# A minibinder for a Fusarium glycan binding protein

The target is the Glycan binding protein Y3-like domain-containing protein from Fusarium.

Target sequence: MKLTSFLITIGASSAAAFPNTLHKRDCHESGVTWGAEKFLALQTAQEYCDGKINRPFTTAGQYINKCVNLSSNKKMDFFLRYDSEIPADGPPHAVEKNLCTEYFHREINGCDHGGRSSYPATEGAGALTFSADPNEGNCA

Starting binder: QPEFLSRLSPEDRRAYQAMQQFMESPDPDSPEARRNAEAFFAHQARQNGREDAIAQIRQAIEYVRRNGRASRYLERLLRRLEAQ

Backbone model:
Amino acid sequence: MKLTSFLITIGASSAAAFPNTLHKRDCHESGVTWGAEKFLALQTAQEYCDGKINRPFTTAGQYINKCVNLSSNKKMDFFLRYDSEIPADGPPHAVEKNLCTEYFHREINGCDHGGRSSYPATEGAGALTFSADPNEGNCA
Amino acid sequence: QPEFLSRLSPEDRRAYQAMQQFMESPDPDSPEARRNAEAFFAHQARQNGREDAIAQIRQAIEYVRRNGRASRYLERLLRRLEAQ
Repeated sequence: MKLTSFLITIGASSAAAFPNTLHKRDCHESGVTWGAEKFLALQTAQEYCDGKINRPFTTAGQYINKCVNLSSNKKMDFFLRYDSEIPADGPPHAVEKNLCTEYFHREINGCDHGGRSSYPATEGAGALTFSADPNEGNCA
Repeated sequence: QPEFLSRLSPEDRRAYQAMQQFMESPDPDSPEARRNAEAFFAHQARQNGREDAIAQIRQAIEYVRRNGRASRYLERLLRRLEAQ
């Protein structure tokens, strides 16, 4: 098995950073694809990363789920989870719009059937998990 | 070289980067935006067929319109593909 990532100590977050090469990606391998709705999915992620899905987080493990209809029989289920500790008496932690958009776009463009990726904390950003999935049907 | 990008075919990587750059562009009709849109939608036509690419171009035209803009290039591209 080929090693595919650099090992990095997250402690002080002071050594060489490997933000894009030290994440866990889990693409779905079957089921509904983005297909003809790929551009709309990308647009939806960009729109929601403007305060709808990247609202400030107050606790580790907190996440925001969204569902958006892409067509009459295809929907997008997506979420953003904040995985780092947040001091109880500290300010809420926001996820920057451009980072939010980029990482959802990776799931849409990188996983034909949708996927989920986790990213370790880096200098200036907490650990995060992004998921975007095309599914049959309509949002509830 | 991020692991994410290395797992994409060269063709898929170019299309991914083109779409990202198109969506970040302040002018959807700039020479750069036109090249990026062409690259992405041509890729979609090859991968998913002409009808899927047409549907996505219509989505992009609506996206541009909702942001108070227009793209003459996207409208011409749509007509070109529909005429085939």

All structures and outcomes described here are computed predictions, unverified by measurement.

## Round 1: Tyr16 to His, Gln47 to Arg

With Tyr16 to His and Gln47 to Arg, predicted binding was strongly favoured, and this design became the reference. Tyr16, in the binder's second helix, had rested against target His105, Arg106 and Asn109. Histidine kept those contacts and added hydrogen bonds to target Glu102 and Asn109. In the third helix, Gln47 had lacked a steady partner, whereas arginine formed a salt bridge with target Asp112, despite the nearby positive charge of Lys38. Either edit could explain the gain.

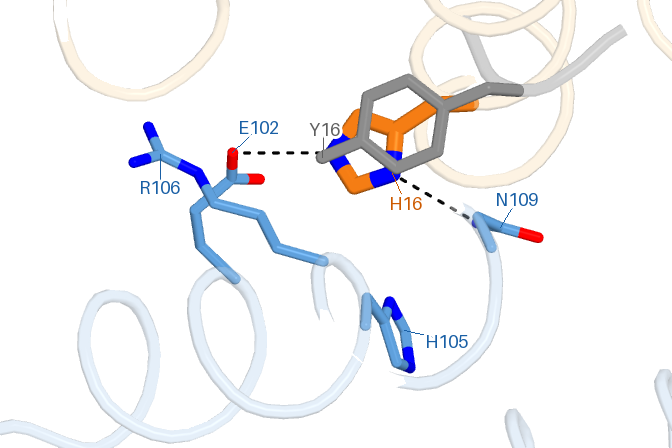
Tyr16 to His beside target Glu102, His105, Arg106 and Asn109, with the old side chain gray, the new one orange and target residues blue. Dashes in these pictures mark polar contacts in a single prediction; the text counts only contacts that most of the models share.

## Round 2: Glu3 to Asp, Gln59 to Gly

Given Glu3 to Asp and Gln59 to Gly, the binder was predicted to bind far worse. It could no longer be placed reliably on the target. Glu3, in the first helix, had touched target Pro19. Gln59, in the fourth, had hydrogen-bonded to the backbone of target Ala36, Phe39 and Leu40. Glycine cannot supply those side-chain bonds and tends to destabilize helices, making it the likelier cause.

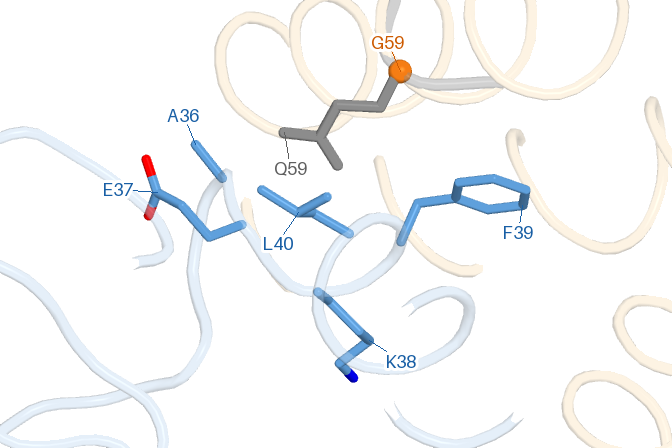
Gln59 to Gly near target Ala36 through Leu40, with the variant laid onto the earlier pose.

## Round 3: Leu5 to Ala, Ala60 to Met

Leu5 to Ala with Ala60 to Met amounted to a large predicted loss, leaving no dependable binding arrangement. Binder Leu5 had lain against target Arg106, and binder Ala60 against target Phe39. Shortening the first may have removed useful contact, while lengthening the second may have crowded the target's ring.

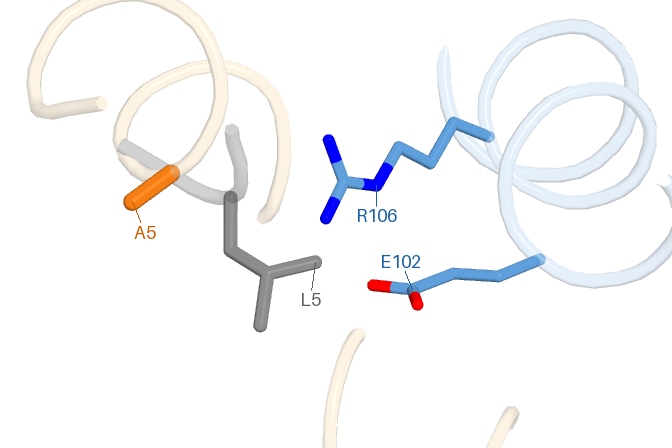
Leu5 to Ala near target Glu102 and Arg106.

## Round 4: Glu3 to Ser, His16 to Tyr

The computed effect of Glu3 to Ser and His16 to Tyr was strongly unfavourable. Ser3 only grazed target Leu22, where Glu3 had met Pro19. The restored tyrosine still touched target Arg106 and Asn109 but lacked histidine's hydrogen bonds. Binder Gln20 also lost its bonds to target Glu102 and His105, and binder Arg66 its bond to target Gln43. The compact histidine probably suited this polar patch better.

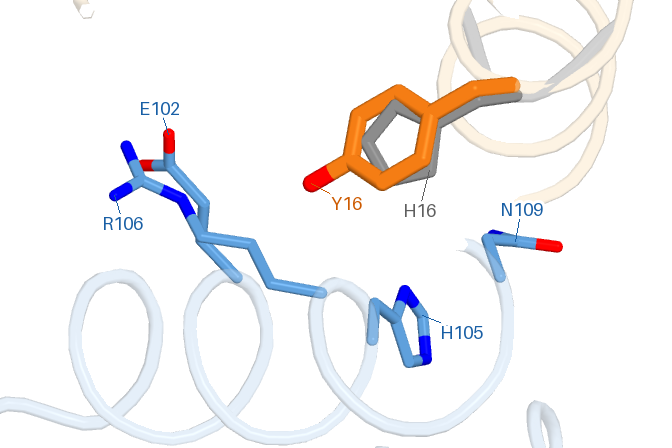
His16 to Tyr beside target Glu102, His105, Arg106 and Asn109, with the old binder laid onto the new pose.

## Round 5: Asp52 to Ala, Ser71 to Thr

Under Asp52 to Ala and Ser71 to Thr, the modelled interaction was favoured, and both edits entered the reference. Asp52, in the fourth helix, had pressed against target Ala36, whereas alanine merely brushed Gly35 and Ala36. Binder position 71, in a loop, had no steady contact in either form.

The binder resettled, bringing its Met19 and Phe22 against target Phe39, while its His16 and Gln20 lost hydrogen bonds to target Glu102. Removing a charge from beside a nonpolar residue may have helped, although neither edit was tested alone.

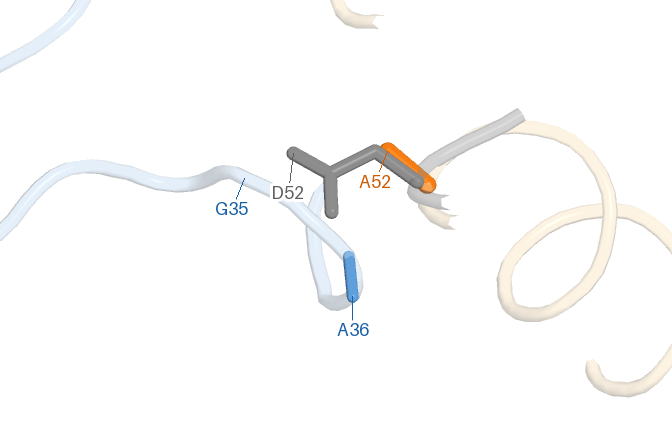
Asp52 to Ala near target Gly35 and Ala36.

## Round 6: Glu3 to Leu, His16 to Tyr

With Glu3 to Leu and His16 to Tyr, the binder was expected to bind much worse. Glu3 had scarcely reached target His23, and leucine settled against target Leu22. Tyrosine gave up histidine's hydrogen bond to target Asn109 and its contact with Arg106. As the binder moved, its Phe22 left target Phe39 and its Gln44 left target Lys38. The repeated loss with tyrosine pointed toward histidine, though position 3 had changed both times.

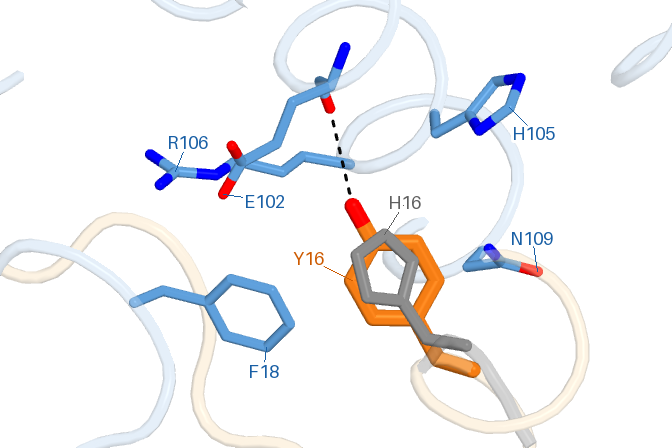
His16 to Tyr among target Phe18, Glu102, His105, Arg106 and Asn109.

## Round 7: Phe4 to Leu

Phe4 to Leu was, by prediction, a large loss for binding. Both side chains lay against target Arg25 and Arg106, and elsewhere a backbone hydrogen bond between binder Met23 and target Gln46 disappeared. The local contacts did not explain so large a change. An aromatic face can interact favourably with arginine's flat, charged end, which leucine may have been unable to match.

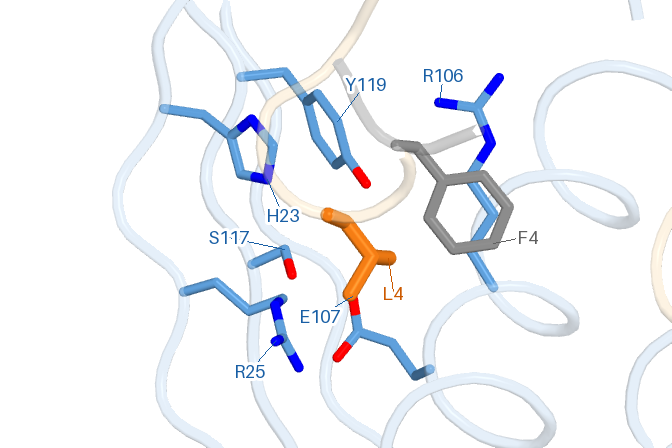
Phe4 to Leu among target His23, Arg25, Arg106, Glu107, Ser117 and Tyr119.

## Round 8: Leu8 to Ala, Gln56 to Ala

The predicted effect of Leu8 to Ala and Gln56 to Ala was heavily unfavourable, and the binder's position became uncertain. Leu8, in a binder loop, had only skimmed target Gly110. Gln56, in the fourth helix, had hydrogen-bonded to the backbone of target Gly35 and leaned on Ala36 and Phe39. Losing that anchor was a plausible cause, but the leucine might also have supported the binder's fold.

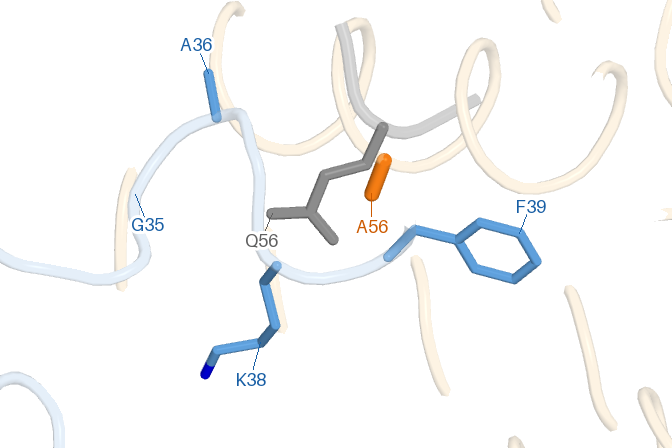
Gln56 to Ala near target Gly35, Ala36, Lys38 and Phe39, with the variant laid onto the earlier pose.

## Round 9: Leu8 to Tyr

Under Leu8 to Tyr, the computed interaction was strongly disfavoured. Tyrosine made fuller contact with target Gly110 than leucine had, and the binder moved, bringing its Phe4 against target Leu22. These added contacts did not account for the loss, though the larger ring may have forced a poorer overall fit.

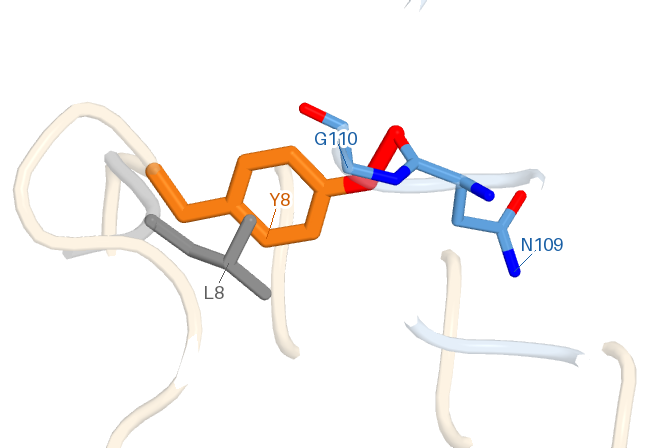
Leu8 to Tyr near target Asn109 and Gly110.

## Round 10: Phe4 to Tyr, Ala55 to Leu

Given Phe4 to Tyr and Ala55 to Leu, the binder was predicted to bind far less well. Tyrosine hydrogen-bonded to the backbone of target Arg106 and Gly110 but lost phenylalanine's contact with Arg25. Leu55, like the alanine before it, touched target Ala36.

In the altered pose, binder His16 and Gln20 regained bonds to target Glu102, but binder Phe22 left target Phe39, and the Met23 backbone bond to target Gln46 was lost. The new hydrogen bonds apparently failed to offset the displacement, which either edit could have caused.

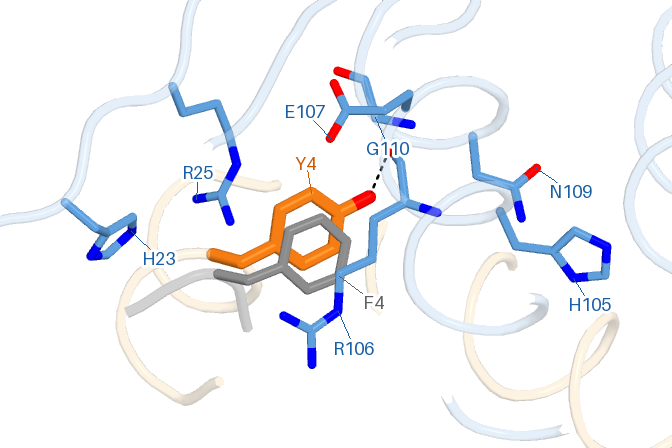
Phe4 to Tyr among target His23, Arg25, His105, Arg106, Glu107, Asn109 and Gly110.

## Round 11: Arg47 to Lys

Arg47 to Lys made little difference to predicted binding, and the reference kept arginine. Lysine preserved both the salt bridge with target Asp112 and the proximity to target Lys38. The binder repositioned, and its His16 and Gln20 bonded to target Glu102 without evident benefit. Either long, positively charged side chain seemed to serve.

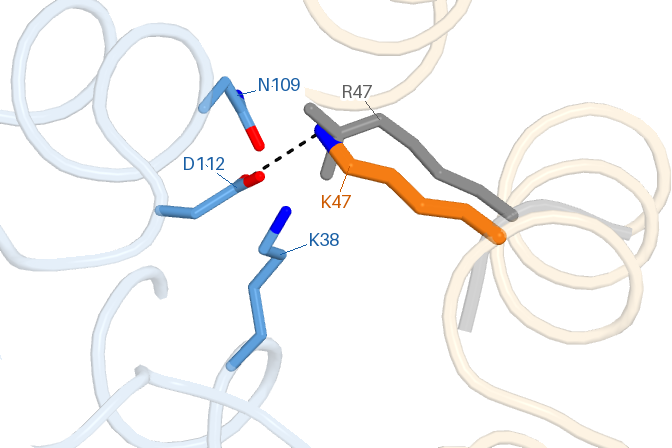
Arg47 to Lys near target Lys38, Asn109 and Asp112.

## Round 12: Ala60 to Leu, Tyr63 to Asn

The modelled effect of Ala60 to Leu and Tyr63 to Asn was sharply unfavourable, with no trustworthy pose remaining. Both original residues had faced target Phe39 from the fourth helix, and Tyr63 had also touched target Gln43 and hydrogen-bonded to Gln46. Asparagine lacks that ring and reach, while leucine, like methionine earlier, may have been too bulky at position 60.

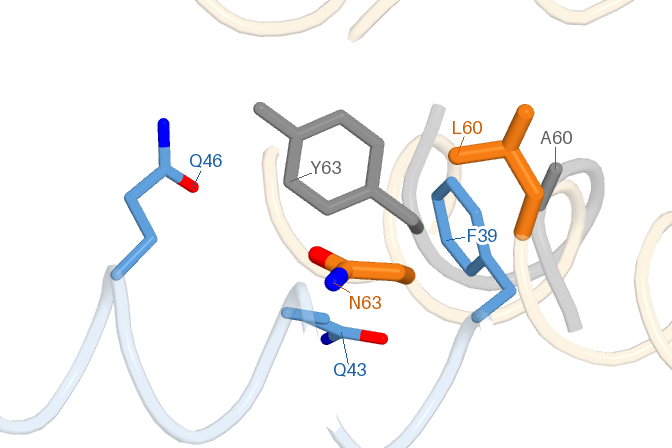
Ala60 to Leu and Tyr63 to Asn near target Phe39, Gln43 and Gln46, with the variant laid onto the earlier pose.

## Round 13: Pro2 to Asp

Under Pro2 to Asp, predicted binding was favoured, and the edit joined the reference. Proline, near the binder's amino terminus, had made no steady contact. Aspartate formed a salt bridge with target Arg106, which binder Phe4 and His16 already flanked. The gain was most simply attributed to giving that arginine an oppositely charged partner.

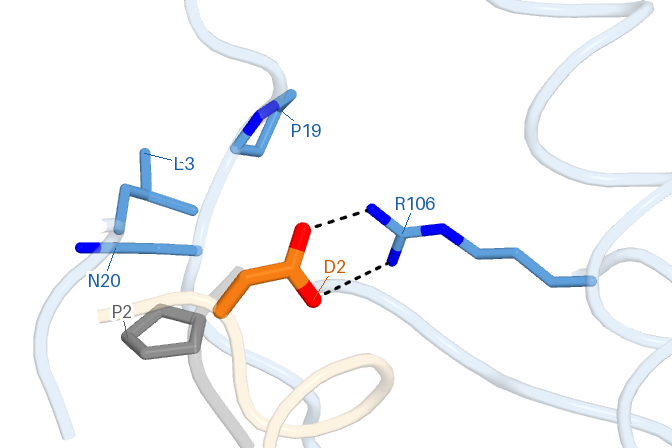
Pro2 to Asp near target Leu3, Pro19, Asn20 and Arg106, with the old binder laid onto the new pose.

## Round 14: Tyr63 to Phe

With Tyr63 to Phe, the binder was expected to bind worse. The ring still lay against target Phe39 and Gln43, but the hydrogen bond to target Gln46 vanished. Since the edit removed only a hydroxyl group, that bond very likely contributed to the interaction.

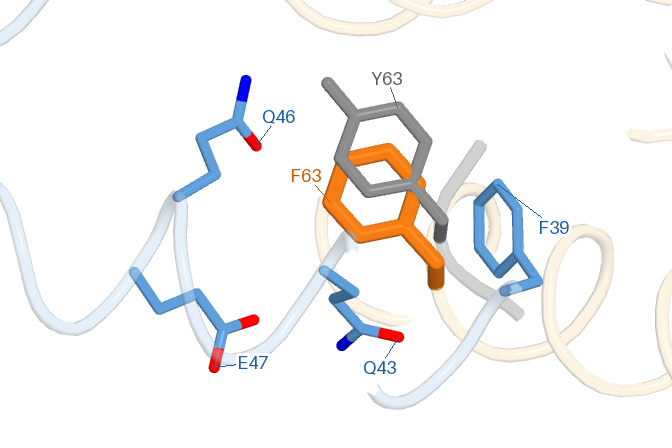
Tyr63 to Phe beside target Phe39, Gln43, Gln46 and Glu47.

## Round 15: Ser6 to Leu, Phe22 to Leu

Ser6 to Leu with Phe22 to Leu was a severe predicted loss, and no convincing complex emerged. Ser6, in the first helix, had lacked a steady target contact, whereas Phe22, in the second, had met target Phe39. Losing that aromatic pairing was the more obvious explanation, though an effect of Leu6 could not be excluded.

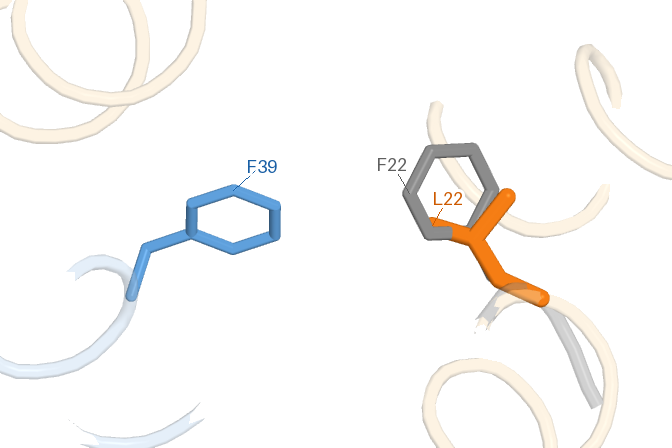
Phe22 to Leu beside target Phe39.

## Round 16: Asp2 to Ala, Phe41 to Leu

The computed effect of Asp2 to Ala and Phe41 to Leu was markedly unfavourable, leaving the binding mode unresolved. Alanine could not keep the salt bridge with target Arg106, and leucine replaced a third-helix ring that had touched target Phe39. Earlier designs had docked without that salt bridge, which suggested that losing Phe41 contributed.

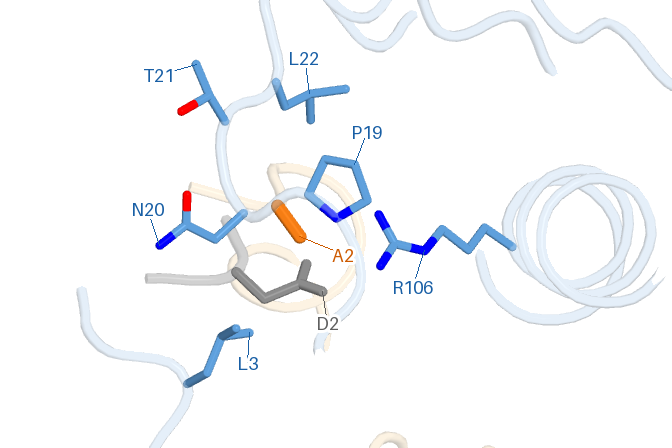
Asp2 to Ala near target Leu3, Pro19, Asn20, Thr21, Leu22 and Arg106, with the variant laid onto the earlier pose.

## The resulting design

The best design came from round 13 and carried Pro2 to Asp, Tyr16 to His, Gln47 to Arg, Asp52 to Ala and Ser71 to Thr. It was predicted to bind far better than the starting binder, with a confidently modelled interface.

Final binder: QDEFLSRLSPEDRRAHQAMQQFMESPDPDSPEARRNAEAFFAHQARRNGREAAIAQIRQAIEYVRRNGRATRYLERLLRRLEAQ

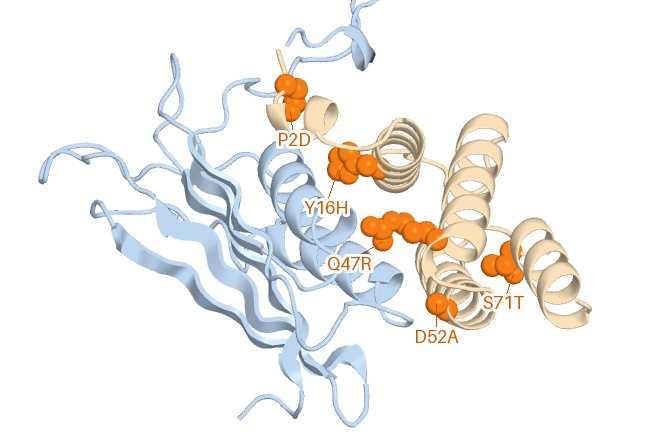
The whole final complex, with the target pale blue, the binder pale orange and side chains that differ from the start as orange spheres.

## What the target wants from a binder

The predictions favoured enclosing target Phe39 with binder Met19, Phe22, Met23, Phe41 and Tyr63, alongside a small Ala60. Binder Gln56 and Gln59 supplied long polar side chains for the neighbouring target backbone, and Tyr63 did best with its hydroxyl available to target Gln46.

Around target Arg106, they favoured a negative charge at binder position 2, phenylalanine at 4 and histidine at 16, with His16 and Gln20 bonding to the target's polar helix face. Target Asp112 accepted arginine or lysine at binder position 47.

The changes to avoid, on single-edit predictions, were leucine at binder position 4, tyrosine at 8 and phenylalanine at 63. Paired edits argued more tentatively against tyrosine at 4 or 16, bulk at 55 or 60, shortening Gln56 or Gln59, and replacing the rings around target Phe39.